Q: The target is the ricin B-type lectin domain of probable N-acetylgalactosaminyltransferase 9 from Caenorhabditis elegans: AYGALHTVVSGTRMCTDTLQRDEKMSQLLGVFHCQGKGSSPQLMSLSKEGNLRRENTCASEENGNIRMKTCSKKAQFNERWAYENKMIRNLKSGKCMSTANLKPGDNAIVVECDEKDEHQKWNFI

The starting design is a 64-residue minibinder: MSENEIRRLAPIGYVLAESDMSDDEFLSELNPREKRLVLAGRAEYRRTGSLAAAVERVRRLVAQ

A model of the two together, with the target as the first chain:
């Protein structure tokens, strides 16, 4: 089932953001200062099928970064995510979304999961 | 098998249970051991409605 729209806020108080950058970079998910209620580039949903969506795009992990691509009708594990223990884990790589060493405007990354790492903790608000 | 891999595999069973996708397509990327674990997790999720129970079932099978 399709989940409600949320701002996805890290434990280090940055938000996922699709950022407006040049065409080559525009499909990569980034992080930015949380913009408050109603900010469209920061509004995402997580479905029961594990898609992390923004509009008609799904977050797809590729080589440690996250690309927002047209959602596939087929099973593709790299675009499937589980949210557990405040961690957003990719189901192909097993890695977790993180803000480690990132500043606003940087690409979001995935890293080896560590339940004690505040950079890997996220809230959907 | 690591705890991290268990936590990757068990949710695949849950995602599969919630999806309209074909089992064959979804499972084609998994090796035989992974398939058995994912299917066991899905069965436990279907029985209990609980992802935590599915993870624990997978964890116990790995420990055998």
């Amino acid at each position: 089932a399709y989940g409600a729209l949320h701002t996805v806020v890290s434990g280090t108080r940055m938000c996922t953001d699709t950022l407006q950058r040049d065409e080559k970079m525009s499909q990569l998910l980034g992080v930015f200062h949380c913009q408050g209620k109603g900010s469209s580039p920061q509004l995402m949903s997580l479905s029961k099928e594990g898609n992390l969506r923004r509009e008609n795009t799904c977050a797809s992990e590729e080589n440690g970064n996250i690309r927002m691509k047209t959602c596939s009708k087929k099973a593709q594990f790299n675009e499937r995510w589980a949210y557990e223990n405040k961690m957003i884990r990719n189901l192909k790589s097993g890695k977790c979304m993180s803000t480690a060493n990132l500043k606003p405007g940087d690409n979001a990354i995935v890293v080896e999961c560590d339940e004690k790492d505040e950079h890997q903790k996220w809230n959907f608000i | 098998m690591s705890e991290n891999e268990i936590r990757r595999l068990a949710p695949i069973g849950y995602v599969l249970a919630e999806s309209d996708m074909s089992d064959d397509e979804f499972l084609s990327e998994l090796n035989p051991r992974e398939k058995r674990l994912v299917l066991a997790g899905r069965a436990e999720y279907r029985r209990t409605g609980s992802l935590a129970a599915a993870v624990e079932r997978v964890r116990r099978l790995v420990a055998q």

How does it sit on the target?

A: Every structure and change in binding described here is computed, not measured. The binder's first helix makes most of the contacts. N4 hydrogen-bonds to target R89, and R7 forms salt bridges with target E84 and E115. R8, P11 and I12 gather around target L91, while V15 and E18 meet target E49 and K48. Further along, M21 rests on target K74 and A75, and F26 and L30 join I12 against target F77.

Q: Taking this binder as the template, is the predicted effect of R8→L on affinity positive, negative or null?

A: Negative. Arginine lies against target L91 and G94 and hydrogen-bonds to the backbone of that L91. A leucine side chain cannot make this bond, which may be why the mutant has no reliable placement.

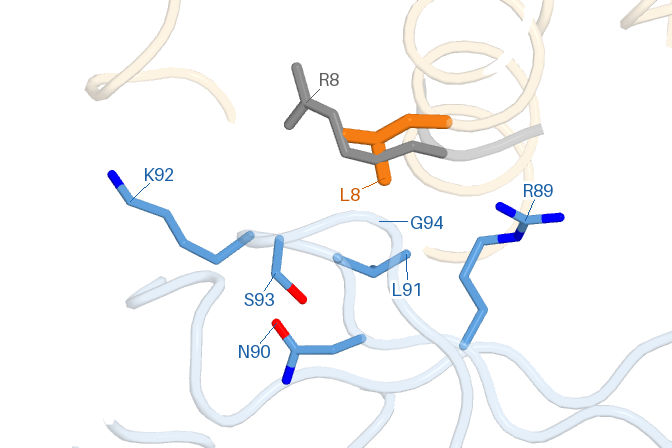
R8→L beside target R89, L91 and G94, with the old side chain gray, the new one orange and target residues blue. Throughout, dashed lines are the polar contacts of just the one model drawn; the text follows the consensus of the predictions, so the two can differ.

Q: How should L30→H rank against the template?

A: Below it in predicted binding. This loop leucine touches target F77, and with histidine the docking becomes uncertain. The aromatic ring probably prefers a greasier neighbor.

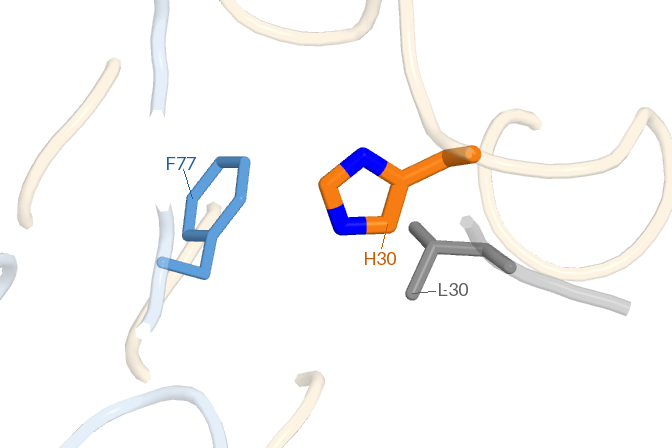
L30→H beside target F77.

Q: How does M21→P compare in affinity?

A: It is predicted to fall far short. Methionine reaches from a loop to target K74 and A75, whereas the mutant finds no convincing fit. Proline has less reach and may also distort the loop.

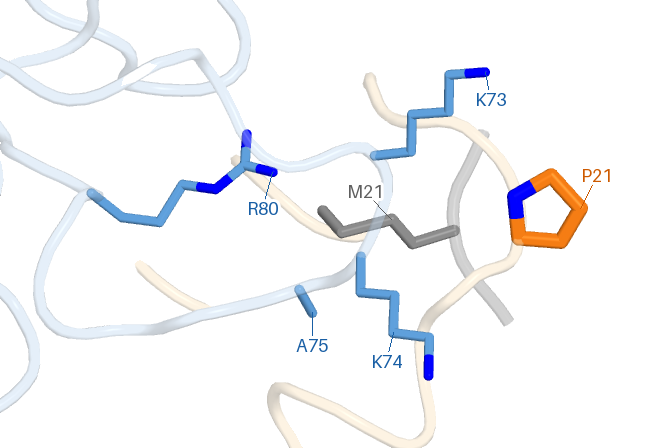
M21→P laid onto the template's pose, near target K73, K74, A75 and R80.

Q: Is F26→H predicted to bind more strongly?

A: No, more weakly. From helix 2, phenylalanine covers target A75 and F77. The smaller, more polar histidine likely suits that nonpolar patch less well, and no clear binding mode emerges.

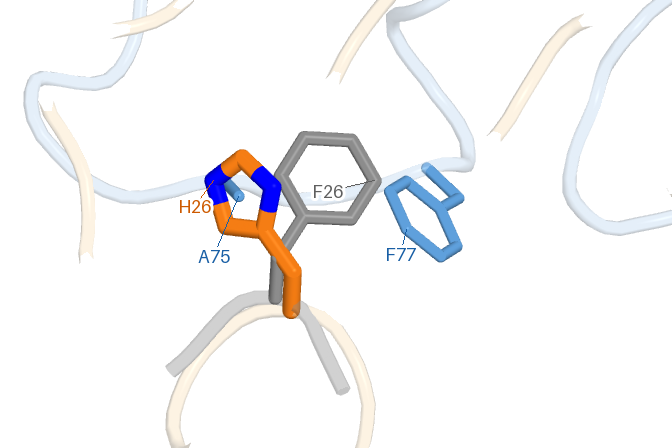
F26→H beside target A75 and F77.

Q: What effect is expected from R8→Y?

A: A strongly negative one, with no dependable pose. Both leucine and tyrosine fail to replace arginine, suggesting that its hydrogen bond to the target L91 backbone matters more than hydrophobic bulk.

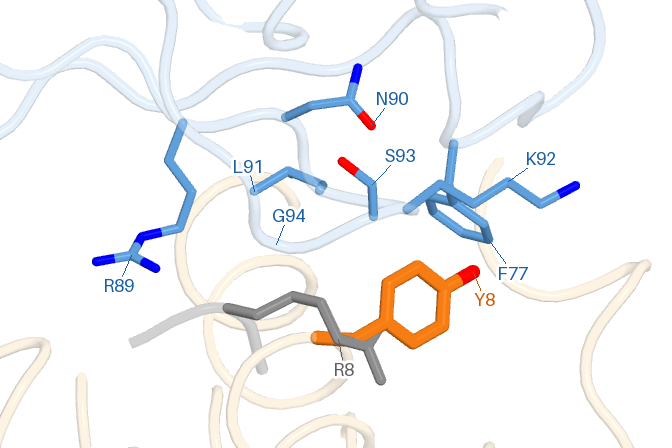
R8→Y near target F77, R89, L91 and G94.

Q: Where does E18→D rank?

A: Level with the template in predicted binding, so it is not kept. The shorter acid loses steady contact with target K48, and binder F26 comes away from target A75 and F77. The contacts do not explain why this costs so little.

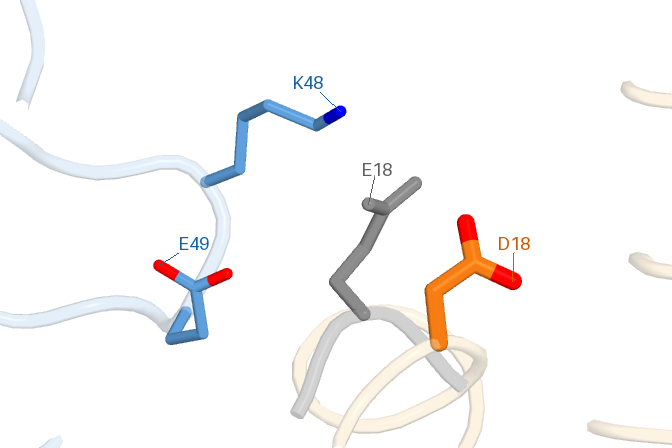
E18→D near target K48 and E49.

Q: How does E29→D measure up to the template?

A: Its computed binding falls short. This loop glutamate only grazes target F77 and K92, yet shortening it leaves the complex poorly defined. Perhaps the acid needs its length to approach the lysine.

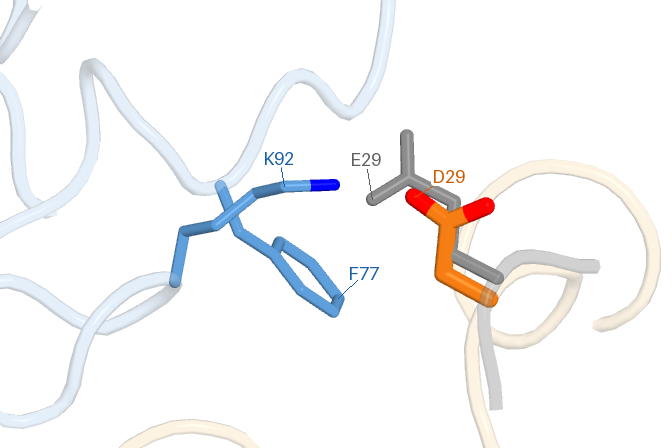
E29→D near target F77 and K92.

Q: Should F26→P bind more tightly?

A: No, it is predicted to bind more weakly. The ring that covers target A75 and F77 is gone, and proline may disturb helix 2 as well. The mutant cannot be placed with confidence.

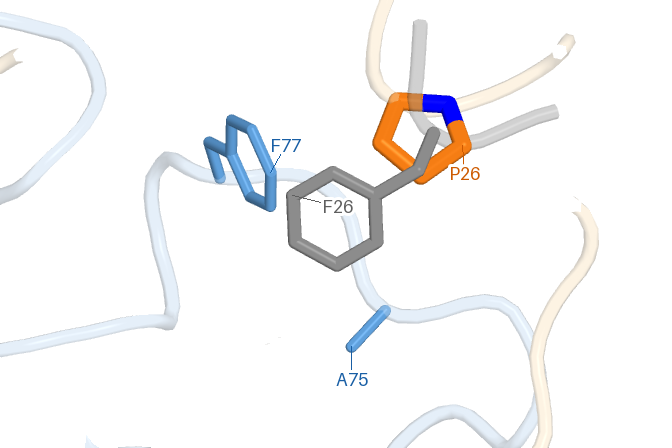
F26→P beside target A75 and F77.

Q: Is the modelled effect of E18→N positive, negative or null?

A: Positive, and this mutant becomes the template. Asparagine leans on target K48 just as glutamate does, so contacts alone do not explain the gain. Since aspartate brings no benefit, removing a negative charge near target E49 may be what helps.

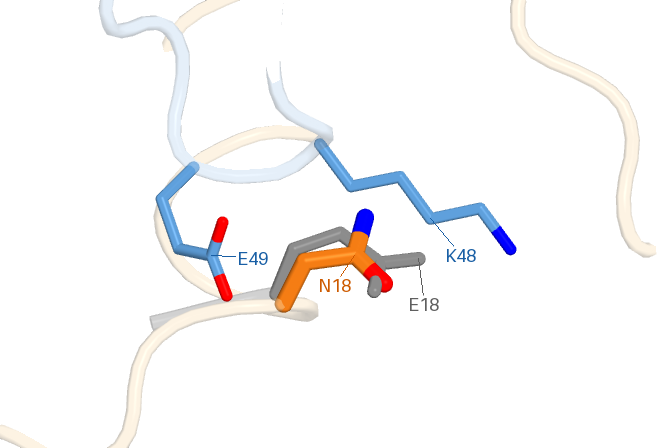
E18→N beside target K48 and E49.

Q: How should S19→V rank against this template?

A: Far below it in the prediction, with no settled pose. The loop serine just brushes target E49 and R80. A branched valine may be hard to accommodate in these surroundings.

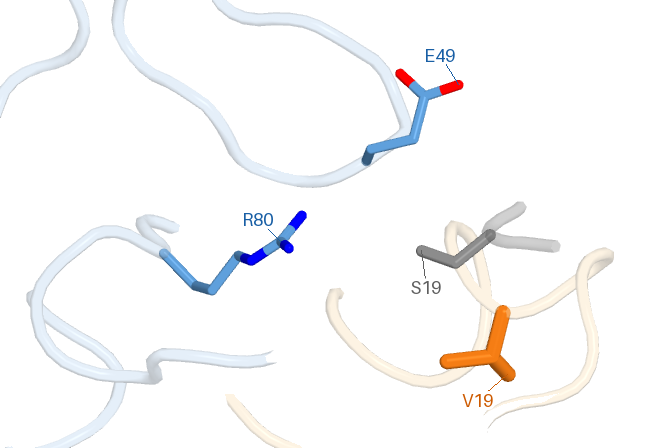
S19→V laid onto the template's pose, near target E49 and R80.

Q: How does I12→V compare?

A: It falls short in predicted affinity. Valine still touches target F77 and L91, but with one carbon fewer it probably fills the space between them less snugly.

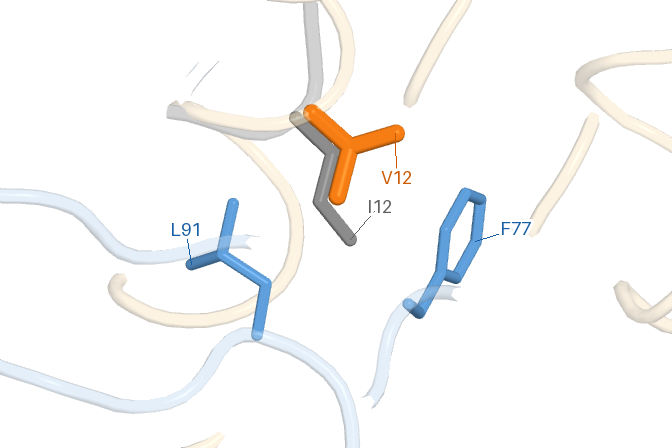
I12→V beside target F77 and L91.

Q: Is the double mutant R7→W and F26→L predicted to bind more strongly?

A: No, much more weakly, and its position on the target is uncertain. Tryptophan cannot form arginine's salt bridges to target E84 and E115, while leucine removes the ring lying against target A75 and F77. Either or both could be responsible.

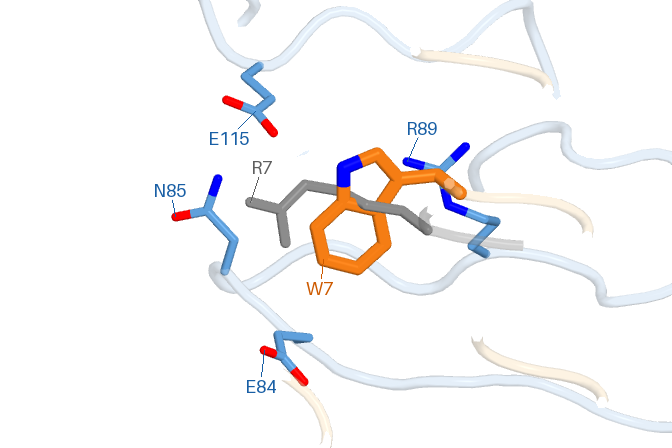
R7→W near target E84, N85, R89 and E115.

Q: Which way does V15→E move affinity?

A: Sharply down, by prediction. Valine in helix 1 sits against target E49, so glutamate would put two acids together. That repulsion plausibly explains the lack of a credible docking.

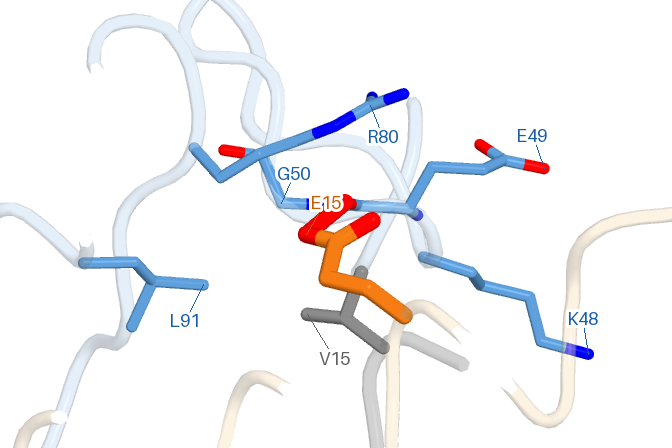
V15→E near target K48, E49, R80 and L91.

Q: Where does Y14→F stand against the template?

A: Above it in predicted binding, so F14 is carried forward with N18. Tyrosine only skims target K48, whereas phenylalanine nestles against target Y2 and K48. Dropping the hydroxyl may let this helix 1 ring settle closer.

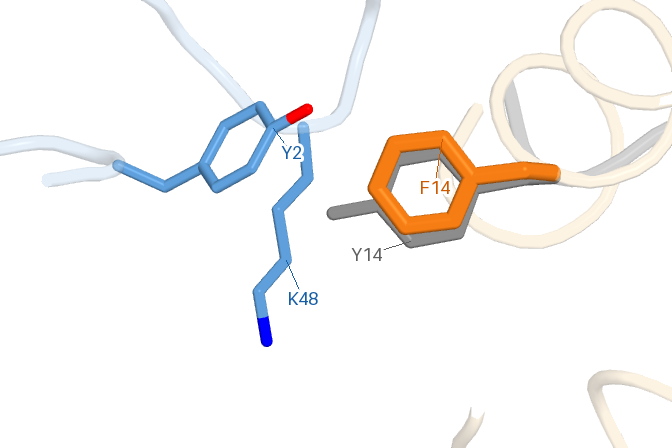
Y14→F beside target Y2 and K48.

Q: With F14 in place, how does S19→V compare?

A: It is again predicted to fall far short. Serine makes glancing contact with target E49, and valine leaves the binding mode unresolved. F14 evidently does not relieve the difficulty.

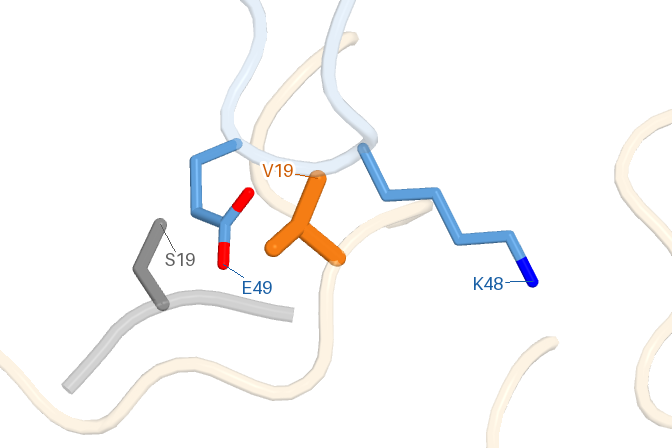
S19→V laid onto the template's pose, near target K48 and E49.

Q: Is P11→Q expected to bind more strongly?

A: Yes, it appears to, and Q11 joins the template. Proline touches target A82 and L91; glutamine keeps the first contact and hydrogen-bonds to target E84 and R89. Those bonds, and perhaps a more regular helix 1, could explain the gain. Elsewhere, binder N4, V15 and L51 pick up contacts with target C113, L91 and E84 respectively, while R7 loses its packing against target R89, and R8 against target G94.

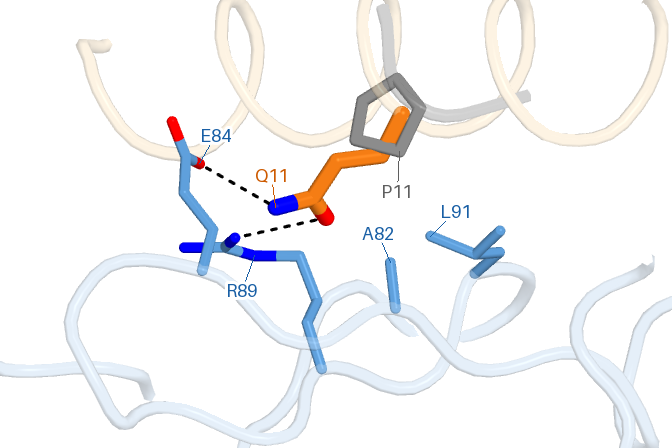
P11→Q among target A82, E84, R89 and L91.

Q: Is the predicted effect of S22→P positive, negative or null?

A: Null, and the template stays. Neither residue makes lasting contact with the target from this loop position, which may be why proline is tolerated here.

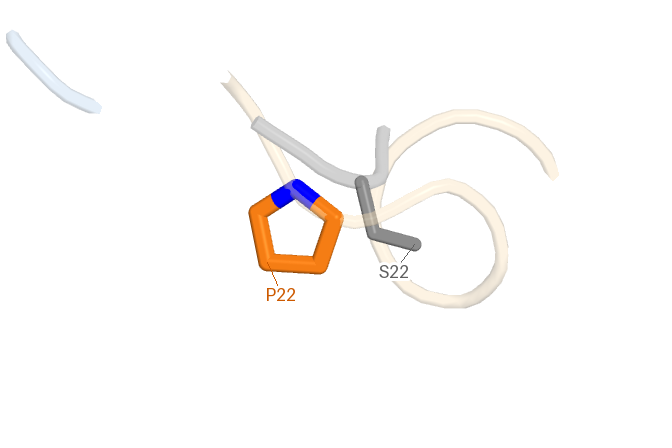
S22→P, with no target residue close enough to be drawn.

Q: How should E25→R be ranked?

A: About level in computed binding, so it is not adopted. Glutamate in helix 2 hardly reaches target A75 and Q76, while arginine rests on target K74. Binder N4 also switches its hydrogen bond from the backbone of target G94 to that of target C113, with no evident net benefit.

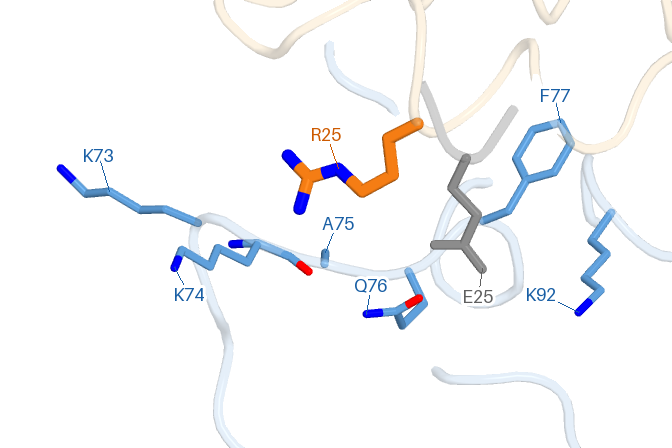
E25→R near target K74, A75 and Q76.

Q: How does the mutant with both L16→A and S19→V compare?

A: It outperforms the template in predicted affinity, and both mutations are kept. Where serine only brushes target E49 and R80, valine now sits against target E49, as does binder N18. N4 makes the same switch toward target C113. Neither leucine nor alanine at binder position 16 steadily touches the target, so alanine may act by making room for valine. That is uncertain, because L16→A is never tested alone and Q11 is also absent from both earlier S19→V mutants.

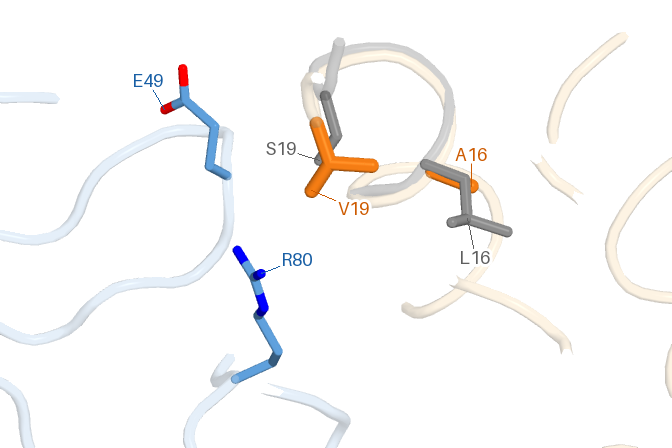
L16→A and S19→V, with target E49 and R80.

Q: Which design is best overall?

A: The one carrying P11→Q, Y14→F, L16→A, E18→N and S19→V, which has a confidently modelled interface and is predicted to bind far better than the start: MSENEIRRLAQIGFVAANVDMSDDEFLSELNPREKRLVLAGRAEYRRTGSLAAAVERVRRLVAQ

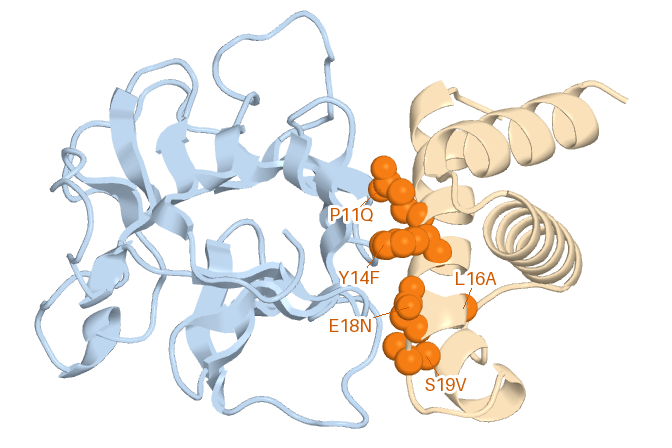
The final complex, with the target pale blue, the binder pale orange and side chains that differ from the start as orange spheres.

Q: What does this target want from a binder?

A: The predictions favor a first helix with well-matched polar groups: R7 pairing with target E84 and E115, R8 bonding to the backbone of target L91, and Q11 bonding to target E84 and R89. They also favor substantial nonpolar side chains at binder positions 12, 26 and 30 around target F77, with M21 reaching target K74 and E29 forming a salt bridge to target K92. Against target Y2, K48 and E49, they prefer uncharged residues: F14, V15 and N18, with V19 favored only in the design that also has A16 and Q11.

They argue against an acid at binder position 15, leucine or tyrosine at 8, histidine at 26 or 30, and shorter side chains at 12 or 29. Proline is tolerated at 22, away from the interface, but disfavored at the contact positions 11, 21 and 26.